Student: The target is an Lrp/AsnC ligand binding domain-containing protein from Candidatus Naiadarchaeales.

Target sequence: MISAYVLGKVEPNQEKKVVTGLKSIKGIKKAEITFGQYDFVAEVEAKDEIELKSILVDKVRLVSGIAATMTLIANNGRSA

Starting binder: GLEELLEALEELLQRTNAVYELSKEGFYLAVNGKDEYRIKAAIFKDVMVYLDEEEDIIEFYFPDIDVRFIVTEDDLIIEGPKEFIQ

The two are predicted to dock like this:
């Protein structure tokens, strides 16, 4: 199991629409609007890196209104 | 959680003497205060960040253009098509 955090910027006035769309994606545990350097954060949980990349490329990217993302990969789910 | 991961990233940036920024203009990376690199916002949607705290490594991977920056205490390794890097 792998966890990751998607930190993103959105097009003007798209914050709520983006967060709502993210919440509907299987694998997104939490999504919320943020203030400061990024406009939103989403917590992603996947069984492995292949599933994680699929969520990011095939689902998160399809959410209208996202300008750019930085995805921080956590190592907490990897077995030795 | 996120706070611990951001703290780890900040700590590794300090140990590797690196600074990054993601903005409307794109991605920026500076190593040792003088080796600067940029990727324009128009050519990528996501940057994936991997941290290896045991080896003090930060990897920035751009899946849209297959470019990666591997930042260590001693080196910067750049892999992939160089035409996207300024």
């Amino acid at each position: 199991m792998i966890s990751a955090y998607v930190l993103g910027k959105v097009e003007p006035n798209q914050e709520k629409k983006v967060v709502t769309g993210l919440k509907s994606i299987k694998g997104i545990k939490k999504a919320e609007i943020t203030f400061g350097q990024y406009d939103f954060v989403a917590e992603v949980e996947a069984k492995d890196e292949i599933e994680l990349k699929s969520i990011l490329v095939d689902k998160v990217r399809l959410v209208s209104g996202i300008a750019a993302t930085m995805t921080l990969i956590a190592n907490n789910g990897r077995s030795a | 959680g996120l706070e611990e991961l951001l703290e780890a990233l900040e700590e590794l940036l300090q140990r590797t003497n690196a600074v990054y920024e993601l903005s409307k203009e794109g991605f920026y990376l500076a190593v040792n205060g003088k080796d600067e690199y940029r990727i324009k916002a128009a050519i990528f949607k996501d940057v994936m960040v991997y941290l290896d705290e045991e080896e003090d490594i930060i990897e920035f991977y751009f899946p849209d253009i297959d470019v990666r920056f591997i930042v260590t205490e001693d080196d910067l390794i750049i892999e992939g098509p160089k035409e996207f890097i300024q």

All structures and changes in binding here are computed predictions, with nothing measured in a laboratory.

How does the first trial, G1S+E10D+Y20A, fare?

Tutor: It scores level with the starting binder, which remains the parent sequence. Alanine gives up the contact between binder Y20 and target M70, while binder L22 gains one with target Y38, perhaps in compensation. Position 1 still only grazes target Y5, and neither acid at position 10 makes lasting contact.

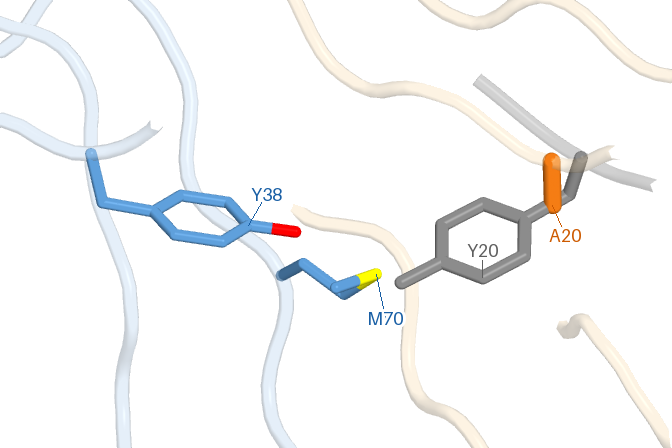
Y20A near target Y38 and M70, with the old side chain gray, the new one orange and target residues blue. These views use one predicted model apiece and draw its polar contacts as dashes; a bond that most other predictions lack is treated as absent in the text.

Student: What about G1I+V49N?

Tutor: It scores far below the parent sequence. Binder V49 lies against target M70 and L72, and its backbone hydrogen-bonds to target T71 and I73, pairing strand with strand. The variant cannot be placed reliably. A polar amide probably suits that greasy site poorly, though G1I may contribute.

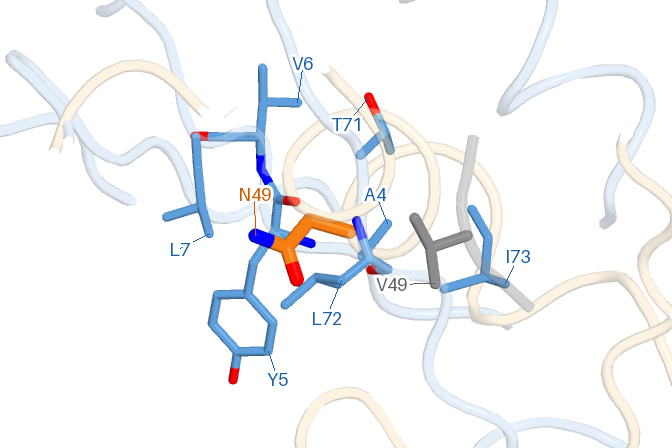
V49N laid onto the earlier pose, with target A4, Y5, V6, L7, T71, L72 and I73.

Student: And K45W+V49Y?

Tutor: This pair underperforms in silico. Tryptophan touches target V60, R61, I66 and T69, but lacks the backbone hydrogen bonds that binder K45 makes to T69. Tyrosine retains the valine's contacts, while binder Y20 leaves target M70. The added surface may not repay the lost strand pairing.

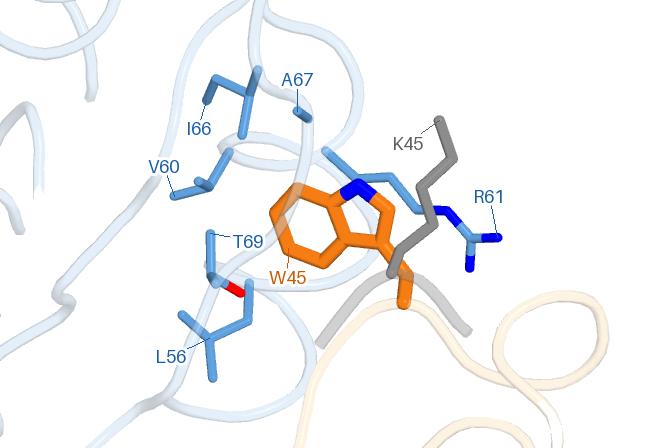
K45W with target L56, V60, R61, I66, A67 and T69.

Student: What happens with L5I+K45T+L51S?

Tutor: It scores far below the parent sequence. Isoleucine keeps the leucine's partners, target Y5, L72 and A74, and serine loses only a faint touch on target N75. However, the pose shifts: binder I43 now pairs with target T69, T45 pairs with target T69 and T71, and binder D46 loses its hydrogen bonds to both. That suggests a slipped strand, with no single mutation clearly responsible.

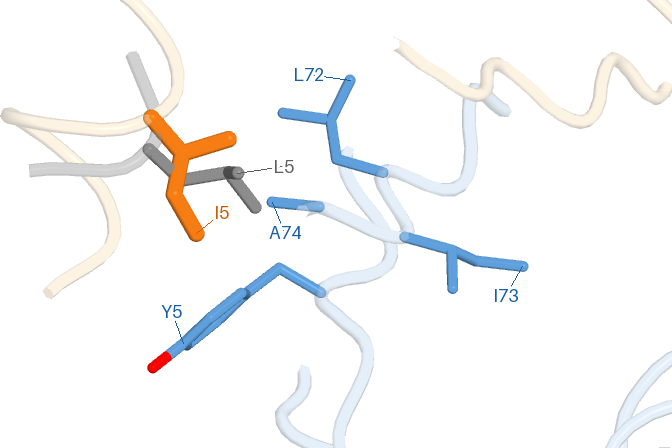
L5I with target Y5, L72, I73 and A74.

Student: How does L22I+V47I+V49D do?

Tutor: It underperforms heavily in silico, with no dependable placement. All three original side chains touch target M70. The isoleucines stay hydrophobic, so the likeliest problem is aspartate, whose charge would be costly to bury against target M70 and L72.

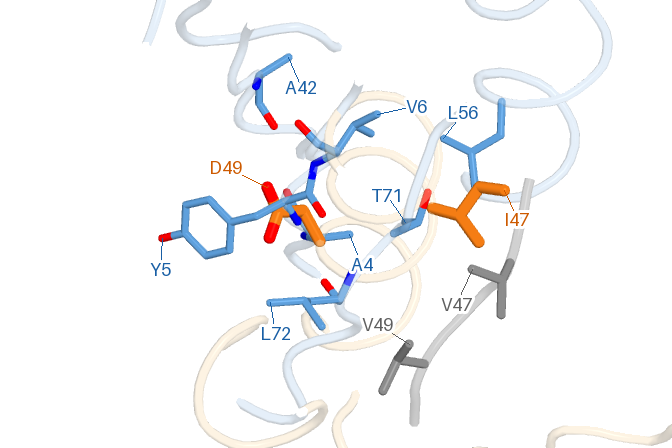
V49D+V47I laid onto the earlier pose, with target A4, Y5, V6, A42, L56, T71 and L72.

Student: What does L5Y+D74E+P81D give?

Tutor: It outperforms the parent sequence in silico and replaces it. The binder's new tyrosine rests against target L72, I73 and A74 and hydrogen-bonds to the I73 backbone, although binder L6 and M48 loosen from target L72 and L56, respectively. A ring with a polar tip plausibly suits this strand edge. Positions 74 and 81 make no lasting target contact, but all three mutations carry forward untested individually.

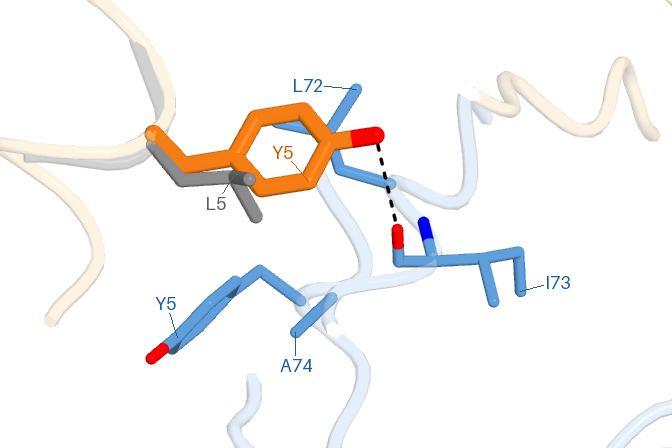
L5Y with target Y5, L72, I73 and A74.

Student: Where does V47L+V49L land?

Tutor: It scores far below the new parent sequence. Both leucines keep their backbone pairing, but position 49 leaves target M70, and hydrogen bonds from binder K45 to target T69 and binder D46 to target T71 are lost. D46 gains a salt bridge to target R61. Valine branches close to the backbone and favors strands, so it may fit better here.

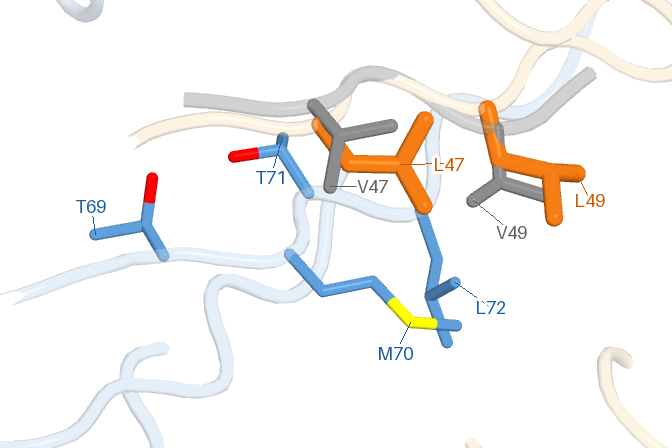
V47L+V49L with target T69, M70, T71 and L72.

Student: And the trial with L2M+D46F?

Tutor: It underperforms by a wide margin in silico. Methionine reaches target L7 and V41 as well as Y5, and phenylalanine meets target L56, V57, V60, R61 and T69. But the hydrogen bonds from binder D46 to target T69 and T71 disappear. Satisfying those threonines may matter more than adding hydrophobic contact.

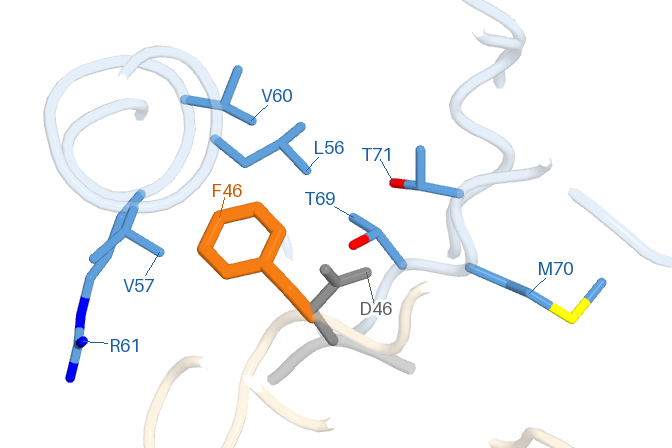
D46F with target L56, V57, V60, R61, T69, M70 and T71.

Student: What comes of L2E+F27E+M48I?

Tutor: It scores far below the parent sequence, and its position on the target is uncertain. Binder L2 normally leans on target Y5, F27 skims target M70, and M48 makes only light contacts. Putting charges beside those largely nonpolar surfaces is a plausible cause, though there are no reliable new contacts to check.

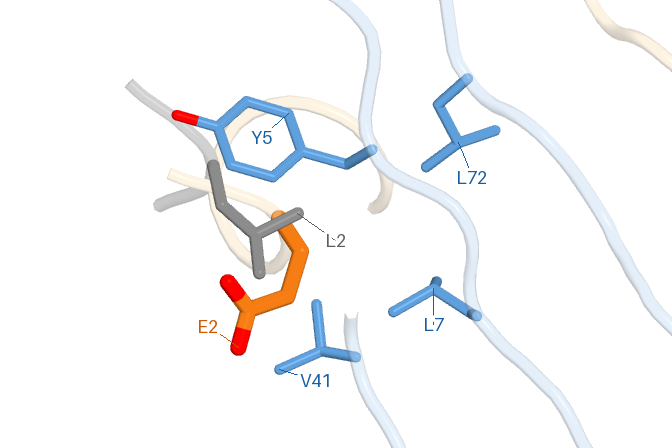
L2E with target Y5, L7, V41 and L72.

Student: How about L2Q+K45E+V47E?

Tutor: This also underperforms heavily in silico. Glutamine touches target Y5, L7 and V41, and binder E45 forms a salt bridge with target R61. Yet binder positions 47 and 20 both lose target M70, and binder Y5 and D46 lose hydrogen bonds to target I73 and T71, respectively. Uncovering the methionine may outweigh the favorable charge pairing.

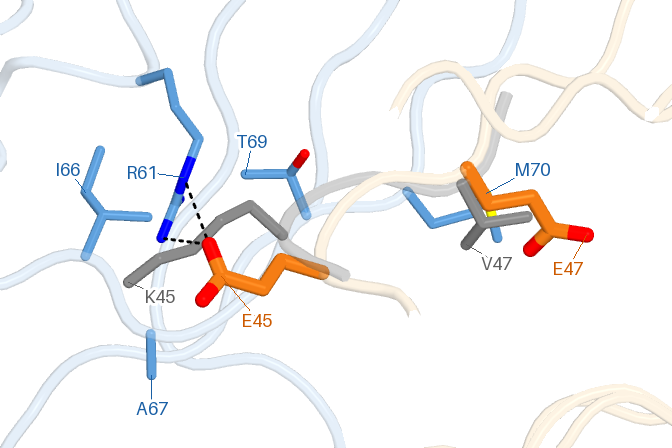
K45E+V47E with target R61, I66, A67, T69 and M70.

Student: What is the result for Y5M+K45N+Y50H?

Tutor: It scores below the parent sequence. Methionine covers target Y5, L72, I73 and A74 but cannot reproduce the tyrosine's hydrogen bond, which may explain part of the drop. Asparagine preserves the lysine's contacts, while histidine keeps target I73 and loses target N76.

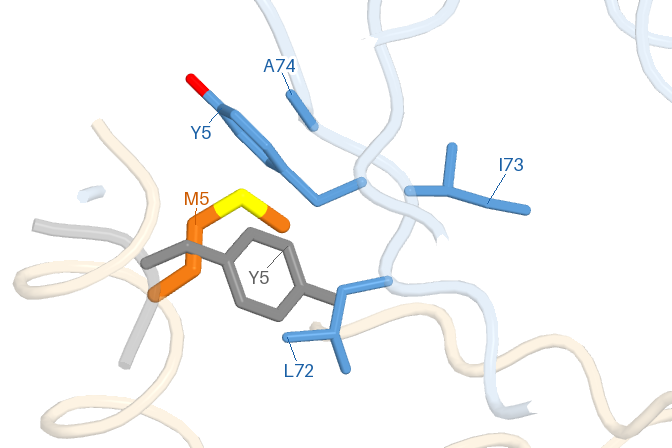
Y5M with target Y5, L72, I73 and A74.

Student: And for Y5A+L6R+F60H?

Tutor: It scores far below the parent sequence, without a trustworthy bound arrangement. Alanine removes the ring covering target L72, I73 and A74, and arginine brings a charge near L72. Either could hurt. Binder F60 has no lasting target contact, so any effect there might act through the fold.

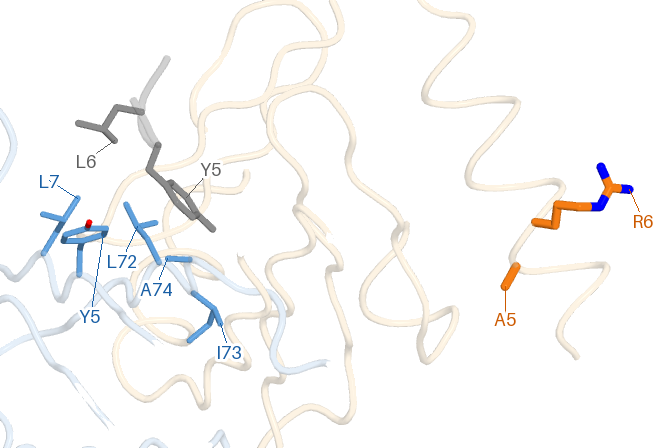
Y5A+L6R laid onto the earlier pose, with target Y5, L7, L72, I73 and A74.

Student: How does V47L+V49M compare?

Tutor: It underperforms sharply in silico. Both positions keep their hydrophobic partners and backbone pairing, though binder K45 and D46 each lose a hydrogen bond, to target T69 and T71 respectively. The contacts hardly explain so large a drop. V47L+V49L loses the same bonds, casting suspicion on the shared V47L without isolating it.

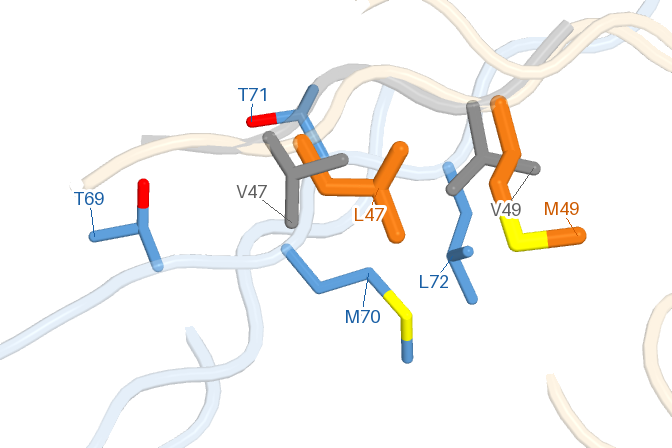
V47L+V49M with target T69, M70, T71 and L72.

Student: What about G1F+Y5I?

Tutor: That scores below the parent sequence. Phenylalanine settles against target Y5, and isoleucine touches target Y5, L72 and A74. Position 5 no longer touches or hydrogen-bonds to target I73, again suggesting that tyrosine offers something a purely hydrophobic side chain lacks.

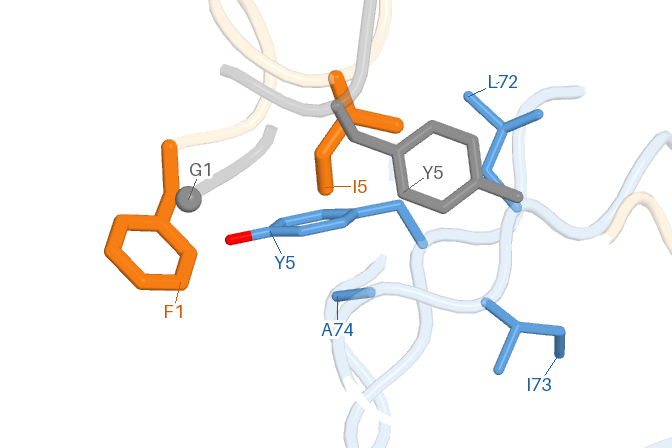
G1F+Y5I with target Y5, L72, I73 and A74.

Student: How does Y20F+D46E fare?

Tutor: It outperforms in silico and becomes the parent sequence. Phenylalanine still covers target M70, so that contact needs no hydroxyl. Glutamate keeps the hydrogen bonds to target T69 and T71 and adds close contact with T69, perhaps through its extra length. Binder M48 regains target L56, while binder Y5 meets target Y5 and moves its hydrogen bond from the backbone of target I73 to that of S3. Either mutation could be responsible.

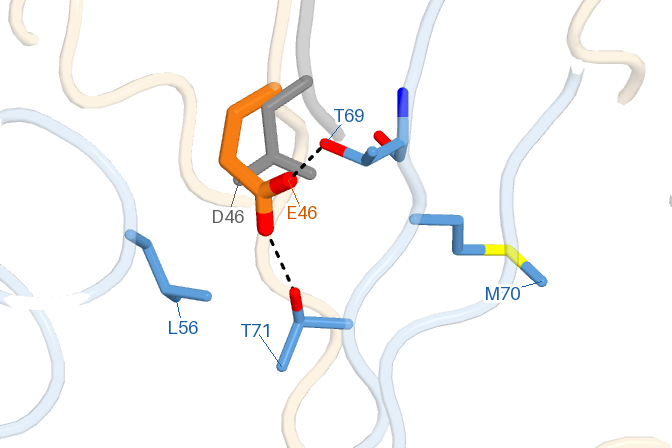
D46E with target L56, T69, M70 and T71.

Student: And N17G+E55N+F84Y?

Tutor: It scores about even with the parent sequence, which stays unchanged. All three positions lie in binder loops with no lasting target contact before or after, consistent with the neutral outcome.

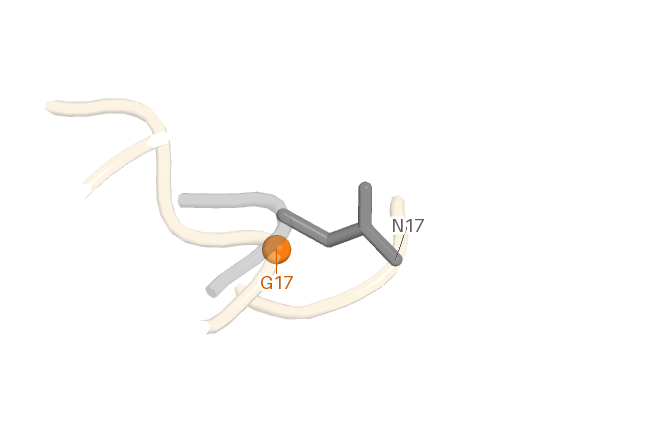
N17G, with no target residue close enough to draw.

Student: Which design comes out best overall?

Tutor: The one carrying L5Y+Y20F+D46E+D74E+P81D, which scores above the starting binder and has a confidently predicted interface.

Final sequence: GLEEYLEALEELLQRTNAVFELSKEGFYLAVNGKDEYRIKAAIFKEVMVYLDEEEDIIEFYFPDIDVRFIVTEEDLIIEGDKEFIQ

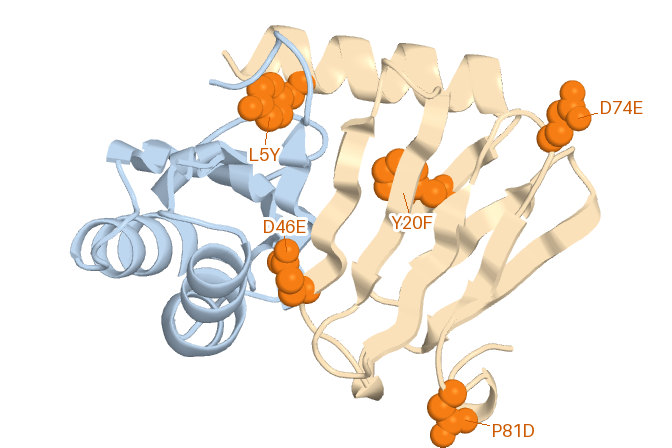
The whole final complex, with the target pale blue, the binder pale orange and side chains that differ from the start as orange spheres.

Student: What does this target want from a binder?

Tutor: The predictions favor a binder strand paired along target T69 to N75, through the backbones of binder K45, V47, V49 and L51. Compact valines at 47 and 49 cover target M70, with V49 also reaching L72 and a ring at binder position 20 joining them on M70. Position 46 suits an acid that hydrogen-bonds to target T69 and T71. On the strand's other face, binder M48 meets target L52, K53 and L56, and binder Y50 lies against target I73.

On the binder's helix, they favor leucine at 2, against target Y5, L7 and V41, and tyrosine at 5, combining hydrophobic contact with hydrogen bonds to the target backbone. Around this core, the final model has salt bridges from binder D64 to target R61 and from binder E11 and E53 to target R78.

The predictions disfavor variants with polar or larger residues at 47 and 49, phenylalanine at 46, charges at 2 or 6, or alanine, methionine or isoleucine replacing the tyrosine at 5. Those mutations all come in combinations, so each individual preference is an inference. Across the trials, extra contact does not improve predicted binding when it comes with disrupted strand pairing or lost hydrogen bonds to the target's threonines.